The target is a nuclear transport factor 2 family protein from the Burkholderia cepacia complex.

Target sequence: MDSQQQQDIDALVNQPHFTAEQRHKARLIMDVYRYVFLEKGQFDRSIPLFASRYIQHNPSLPDGIAGLRPWAEGEADRGARVKFYKLMVDHDLVFVHACVYRWPGDRGMAVADLFRLENGCVAEHWDVWQDVPERSANANTMF

Starting minibinder sequence: MSGLEELVSLMKYKSGRKWFKEEFGKDVHEKLLKAVTSSPEGLTEEALKAFLKSLSPADRKKFLRQFGGNLRDALKRIGMQ

Computed backbone of the complex, before any changes:
Amino acid sequence: MDSQQQQDIDALVNQPHFTAEQRHKARLIMDVYRYVFLEKGQFDRSIPLFASRYIQHNPSLPDGIAGLRPWAEGEADRGARVKFYKLMVDHDLVFVHACVYRWPGDRGMAVADLFRLENGCVAEHWDVWQDVPERSANANTMF
Amino acid sequence: MSGLEELVSLMKYKSGRKWFKEEFGKDVHEKLLKAVTSSPEGLTEEALKAFLKSLSPADRKKFLRQFGGNLRDALKRIGMQ
Repeated sequence: MDSQQQQDIDALVNQPHFTAEQRHKARLIMDVYRYVFLEKGQFDRSIPLFASRYIQHNPSLPDGIAGLRPWAEGEADRGARVKFYKLMVDHDLVFVHACVYRWPGDRGMAVADLFRLENGCVAEHWDVWQDVPERSANANTMF
Repeated sequence: MSGLEELVSLMKYKSGRKWFKEEFGKDVHEKLLKAVTSSPEGLTEEALKAFLKSLSPADRKKFLRQFGGNLRDALKRIGMQ
């Protein structure tokens, strides 16, 4: 993980309006991304961050953390990368808007991740995603 | 994103096709492209099975090392995990 990515993460975790509890929740979610995707071979460190009954709403993944490991390790083997753009905390919900780059030169996959926390752990996850198109009707990025 | 959908996206874009061709070679690239375009609904499990069977053992092993985790359920259903 490079210094720019760490700066981006720190900015998202340390937003000026966050309470200490909101900052803790934001850091917990960034640690999940760190151990699952950003740092190879660190998946075991993510395990205590998940609730024992982790509920998955992505139709391509099963409930529980066991299905997440082989998916995450395959992504890491291909050198997938993530850039984070938005993070919001509302009570026990954390929302993340990011871009996942699946292969070298990938334009990216825009992702909206929603997490529900319970007793200081990730208990539930939803996402939506789409490929970043080559052309846009406007002059803005999706981010 | 499912592993089947990821392979469709990989072959849809020039950067994905370029990377894959460099990584796996022209023959494997053409076989995957054919599999992905064999149905209007994307990559079917039947086409995935035929694609994997068409590869040399070495190419199949390399492909599954990089993509097998994302294809776990599909591979189980077609008996190739």

All structures and binding outcomes described here are computed predictions, not measurements.

## Trial 1: Helices 2 and 5

The binder edits Ser15Ala/Gly16Ala/Gln66Ser/Asn70Asp rank far worse than the starting design, and the variant has no reliable modelled placement. Originally, binder Ser15 hydrogen-bonds to target Trp103 and the Gly105 backbone, binder Gln66 rests against target Arg78, and binder Asn70 hydrogen-bonds to target Glu75. Alanine lacks serine's hydroxyl, and aspartate could repel that glutamate, but no single edit can be blamed.

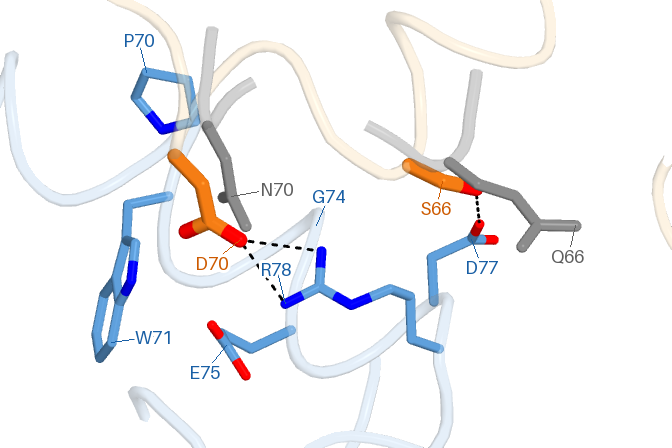
Asn70Asp and Gln66Ser near target Trp71, Glu75 and Arg78, with old side chains gray, new ones orange and target residues blue. Here and below, any dashes link polar atoms that lie close in one sampled model; the text follows the consensus of the predictions, so the two can differ.

## Trial 2: Isoleucine at position 70

Asn70Ile ranks about level with the starting design, which is retained. Isoleucine at this helix 5 position still leans on target Trp71 but cannot hydrogen-bond to Glu75. That bond appears dispensable, although contacts also shift elsewhere.

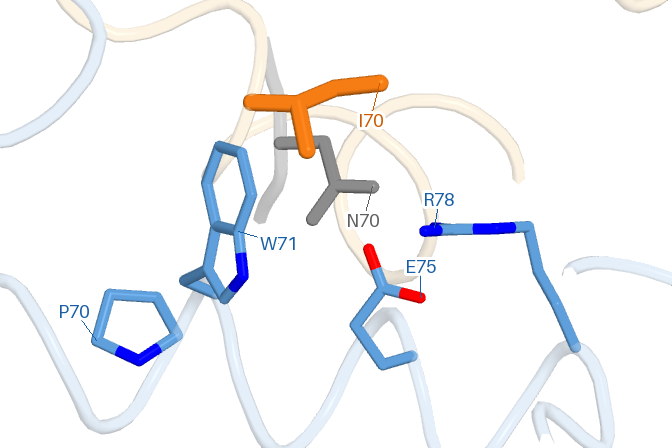
Asn70Ile beside target Trp71 and Glu75.

## Trial 3: Glutamine at position 13

With Tyr13Gln, predicted binding is far stronger, making this the best design so far. In the loop after binder helix 1, tyrosine touches and hydrogen-bonds to target Asp131. Glutamine instead lies against target Trp103 and Arg107, hydrogen-bonding to Asp106 and the Arg107 backbone. Its flexible side chain ends in an amide that both donates and accepts hydrogen bonds, which probably suits this polar target loop.

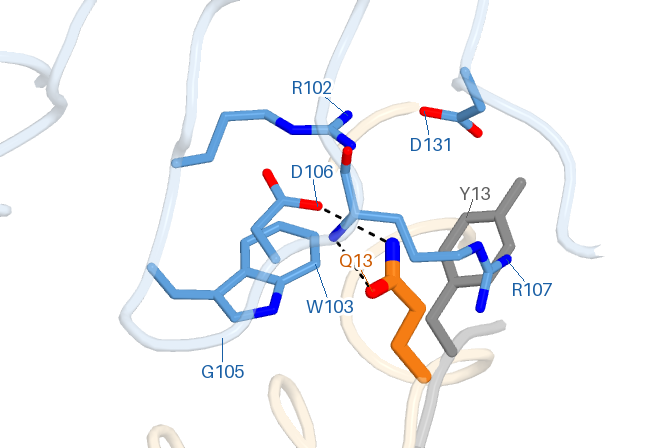
Tyr13Gln among target Trp103, Asp106, Arg107 and Asp131.

## Trial 4: Serine at position 13

Gln13Ser underperforms the best design so far in silico. Serine keeps the contact with target Trp103 but loses those with Asp106 and Arg107. Polarity alone seems insufficient without glutamine's reach, and binder Gln13 stays.

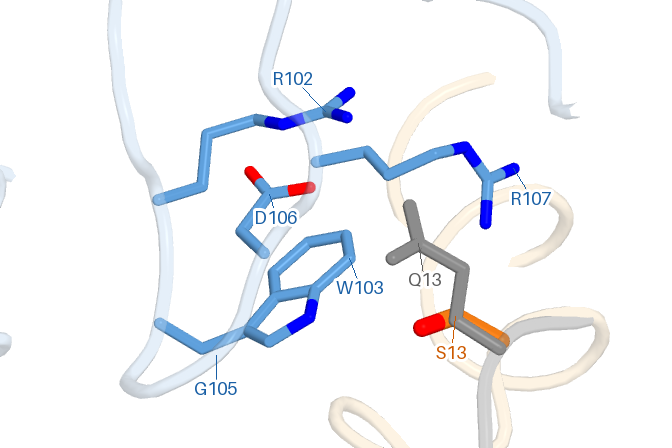
Gln13Ser with target Trp103, Asp106 and Arg107.

## Trial 5: Methionine at position 10

Leu10Met leaves predicted binding essentially unchanged and is not adopted. From binder helix 1, either side chain sits against target Trp103, suggesting that this aromatic surface accepts different hydrophobic partners of similar size.

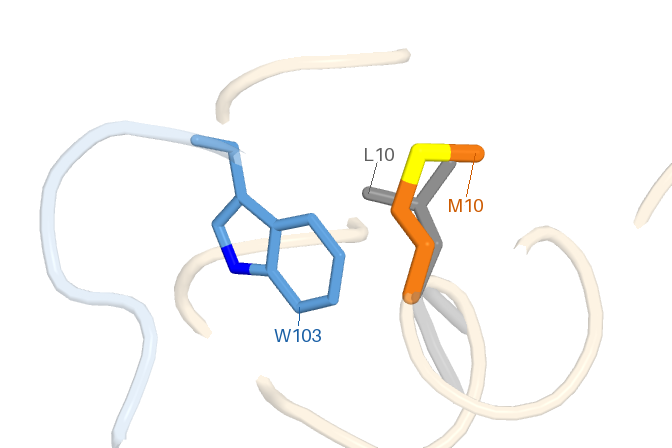
Leu10Met next to target Trp103.

## Trial 6: Three charges and a tyrosine

Ser9Arg/Leu10Arg/Gln13Glu/Gly69Tyr ranks far worse than the best design so far and is discarded. No convincing complex emerges, so only the earlier contacts offer clues. Binder Arg10 puts charge where leucine meets target Trp103, while binder Glu13 replaces a hydrogen-bond donor with an acid near target Asp106. Either could hurt, as could the other two edits.

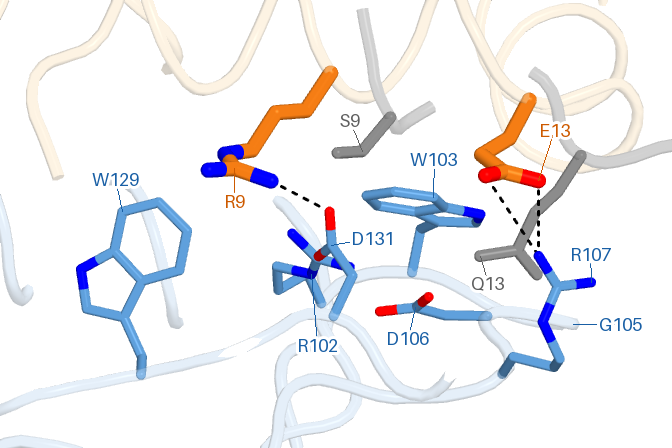
Gln13Glu and Ser9Arg near target Asp106, Arg107 and Asp131.

## Trial 7: Lysine at position 15

Ser15Lys makes predicted binding far weaker, so serine remains. Lysine in binder helix 2 still touches target Gly105 but loses the hydrogen bonds to Trp103 and the Gly105 backbone. Binder Asn70 also loses its bond to target Glu75, though Trial 2 suggests that costs little. More likely, the target loop needs a small hydroxyl at close range.

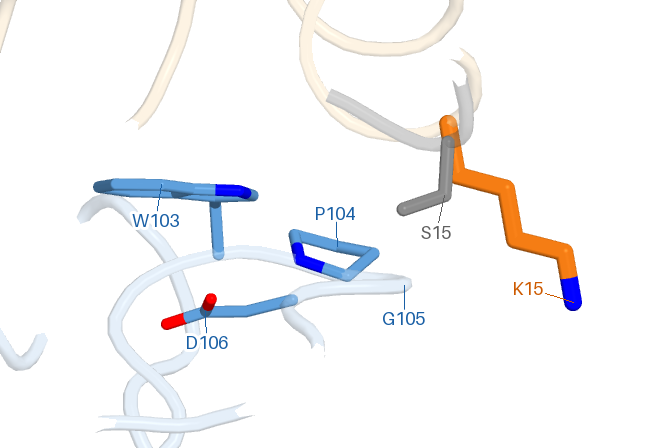
Ser15Lys beside target Trp103, Pro104 and Gly105.

## Trial 8: Positions 9 and 72

Ser9Glu/Arg72Phe outperforms the best design so far in silico, and both edits are carried forward. In helix 1, binder Glu9 trades serine's hydrogen bond to target Asp131 for a salt bridge with target Arg107, despite lying against the like-charged Asp131. In helix 5, binder Phe72 settles on target Pro62, which arginine only grazes. Charge pairing, aromatic packing on proline or both may explain the gain, which comes even though binder Asn70 loses its bond to target Glu75.

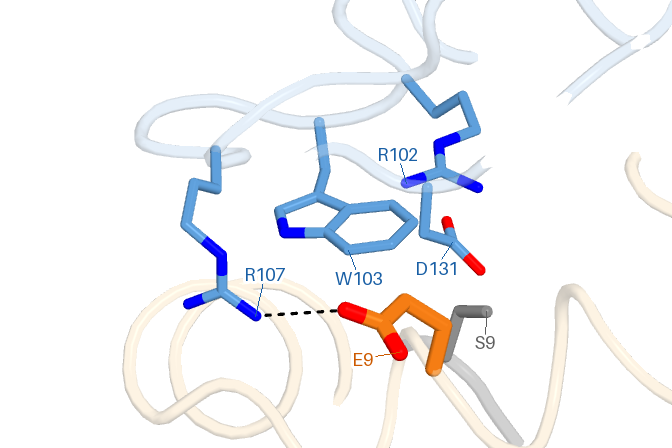
Ser9Glu with target Arg107 and Asp131.

## Trial 9: Lysine at position 30

After Glu30Lys, the ranking is about the same, and glutamate stays. Neither side chain at this position in binder helix 3 makes lasting contact with the target, which probably explains why reversing the charge matters so little.

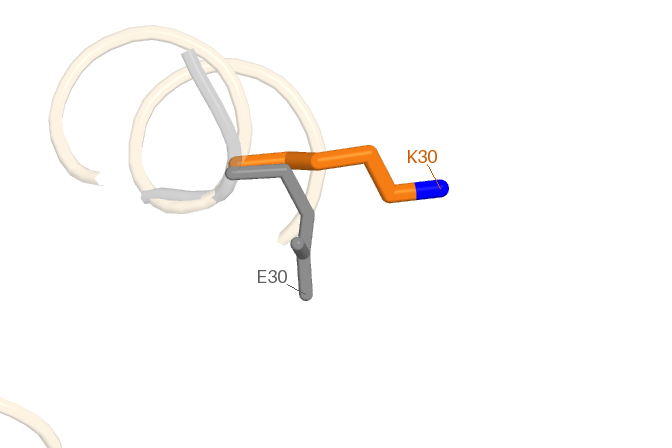
Glu30Lys, with no target residue near enough to draw.

## Trial 10: Leucine at position 66

Gln66Leu performs on a par with the best design so far in silico and is not kept. Leucine replaces a hydrogen bond to target Asp77 with packing, and binder Asn70 regains its bond to target Glu75. Either residue at binder position 66 touches target Arg78 and hydrogen-bonds to it through the binder backbone, which may explain the tolerance.

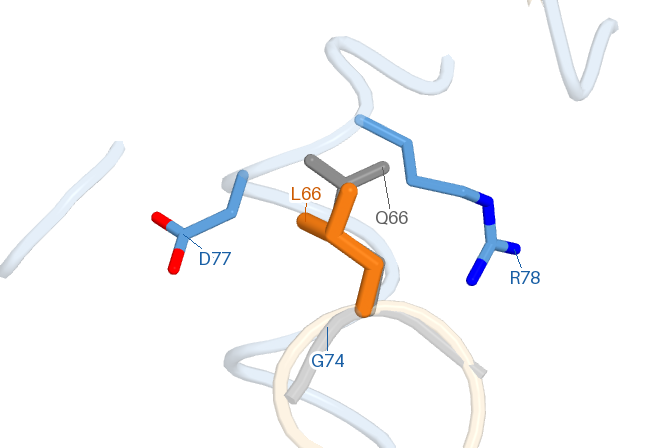
Gln66Leu near target Asp77 and Arg78.

## Trial 11: Positions 15 and 66

The pair Ser15Tyr/Gln66Arg ranks far worse and is dropped. Its binding geometry cannot be modelled with confidence. Tyrosine may be too bulky to put its hydroxyl where serine's meets target Trp103 and Gly105, and the new arginine may repel target Arg78. These possibilities cannot be separated here.

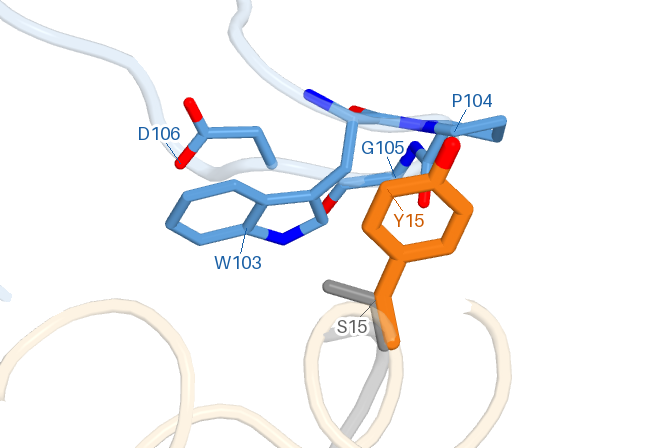
Ser15Tyr, overlaid on the earlier design's pose, near target Trp103 and Gly105.

## Trial 12: Two histidines

Glu9His/Arg65His gives weaker predicted binding, so the best design so far stands. Binder His9 still touches target Asp131 but loses the salt bridge to target Arg107. In helix 5, binder His65 hydrogen-bonds to target Asp77 where arginine forms a salt bridge. Histidine is mostly uncharged at neutral pH, so losing either charge pair could account for the decline.

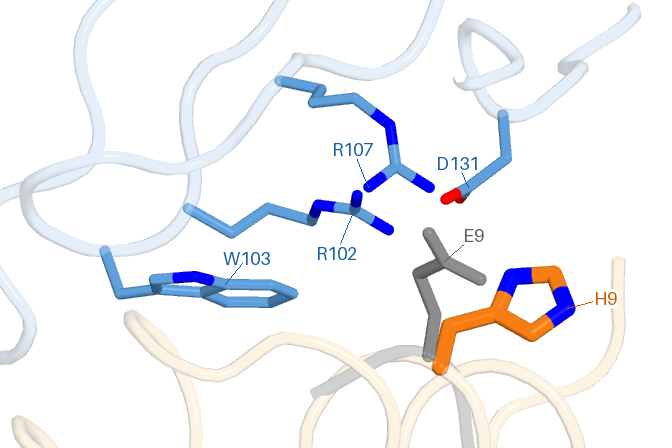
Glu9His beside target Arg107 and Asp131.

## Trial 13: The amino terminus

Met1Glu ranks neither better nor worse and is set aside. Binder Met1 touches target Met109, Trp129 and Asp131, whereas glutamate merely brushes target Pro59 and Ser60. Binder Ser2 may compensate, since it takes over the backbone hydrogen bond to target Ser60 and the contact with Trp129.

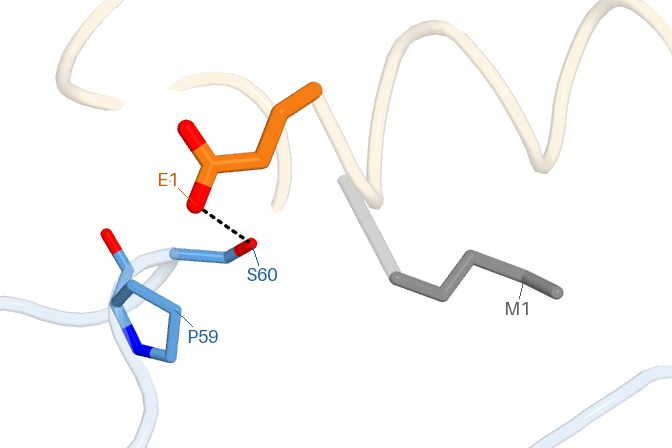
Met1Glu near target Pro59 and Ser60, with the old binder overlaid on the new pose.

## Trial 14: Helix 2 and position 70

Lys18Glu/Trp19Tyr/Phe24Tyr/Asn70Ile ranks better and becomes the best design so far. Binder Tyr19 preserves tryptophan's contacts with target Arg78, Trp103 and Pro104. Binder positions 18 and 24 have no persistent target contact before or after, and Ile70 only skims the target's Trp71, which asparagine rests against.

Elsewhere, binder Glu6 moves its salt bridge from target Arg78 to Arg102 and gains contact with Trp129, while binder Gln66 adds packing against target Asp77. These shifts may help, but the contacts do not reveal which edit is responsible.

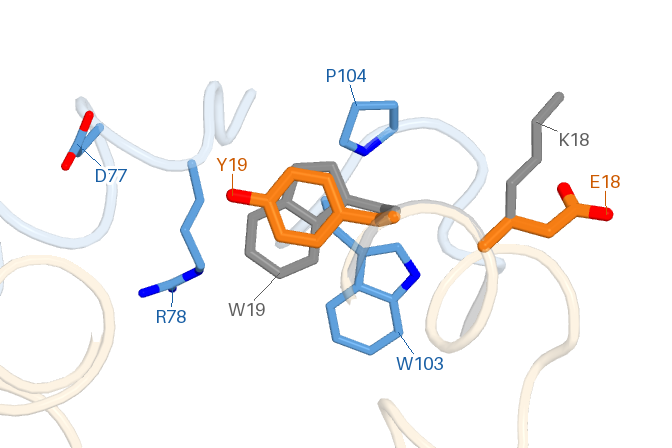
Trp19Tyr and Lys18Glu with target Arg78, Trp103 and Pro104.

## Trial 15: Leucine at position 67

Phe67Leu underperforms in silico, and phenylalanine is retained. Both side chains reach target Arg78 from binder helix 5, but an aromatic ring may offer arginine a better surface. The loss of the salt bridge between binder Glu6 and target Arg102 could also contribute.

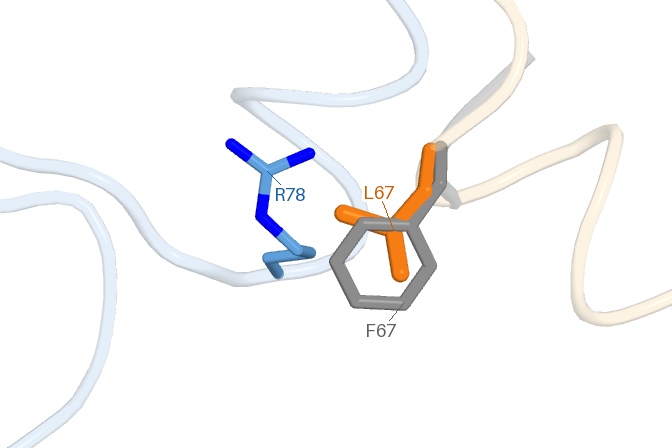
Phe67Leu next to target Arg78.

## Trial 16: Edits across three helices

Predicted binding for Glu6Met/Ser15His/Gln66Lys/Phe72Leu is far weaker, and the edits are rejected. Without a dependable modelled complex, explanations are tentative. The edits remove the acid paired with target Arg102, replace the serine bonded to target Trp103 and Gly105, put positive charge near target Arg78, and take away the ring covering target Pro62 and Gly67.

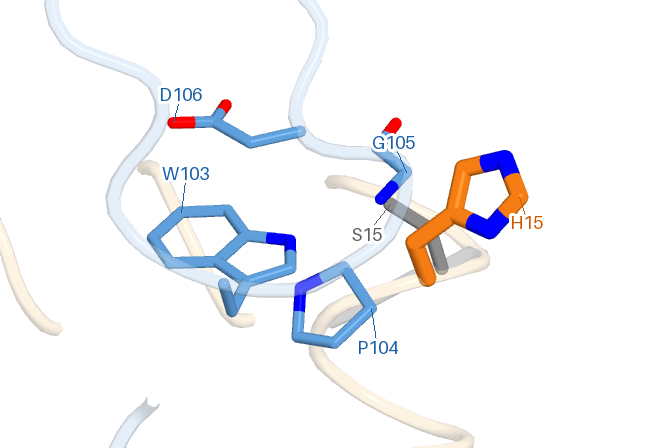
Ser15His, overlaid on the earlier design's pose, beside target Trp103 and Gly105.

## What the predictions favor

The best design overall comes from Trial 14 and carries Ser9Glu/Tyr13Gln/Lys18Glu/Trp19Tyr/Phe24Tyr/Asn70Ile/Arg72Phe. It ranks far better than the start, with a confidently predicted interface.

Final sequence: MSGLEELVELMKQKSGREYFKEEYGKDVHEKLLKAVTSSPEGLTEEALKAFLKSLSPADRKKFLRQFGGILFDALKRIGMQ

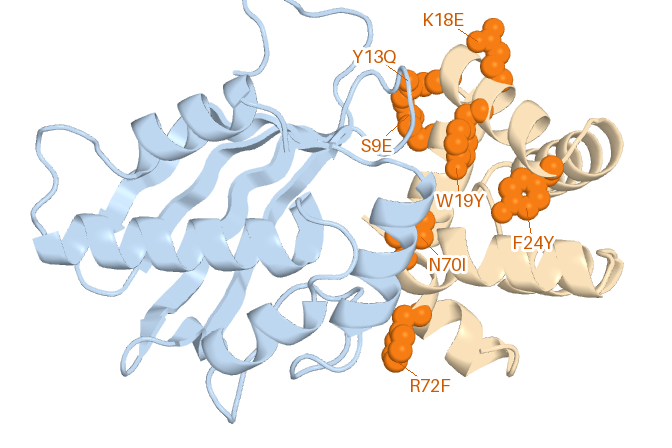
The final complex, with the target pale blue, the binder pale orange and side chains that differ from the start as orange spheres.

The predictions favor well-placed hydrogen bonds to the target loop from Trp103 to Arg107, supplied by glutamine at binder position 13 and serine at 15. Around them, leucine or methionine at 10 and an aromatic residue at 19 cover target Trp103. Phenylalanine is preferred over leucine at binder position 67, against target Arg78.

Combined edits give less direct support for glutamates at binder positions 6 and 9, facing target Arg102 and Arg107, arginine at 65, facing target Asp77, and phenylalanine at 72, on target Pro62. Binder positions 1, 30, 66 and 70 tolerate the single edits tried.

The predictions disfavor tyrosine or serine at binder position 13, and removing the charges at 9 and 65 together. Above all, they argue against replacing binder Ser15: every variant lacking it ranks far worse, although only lysine is tested alone.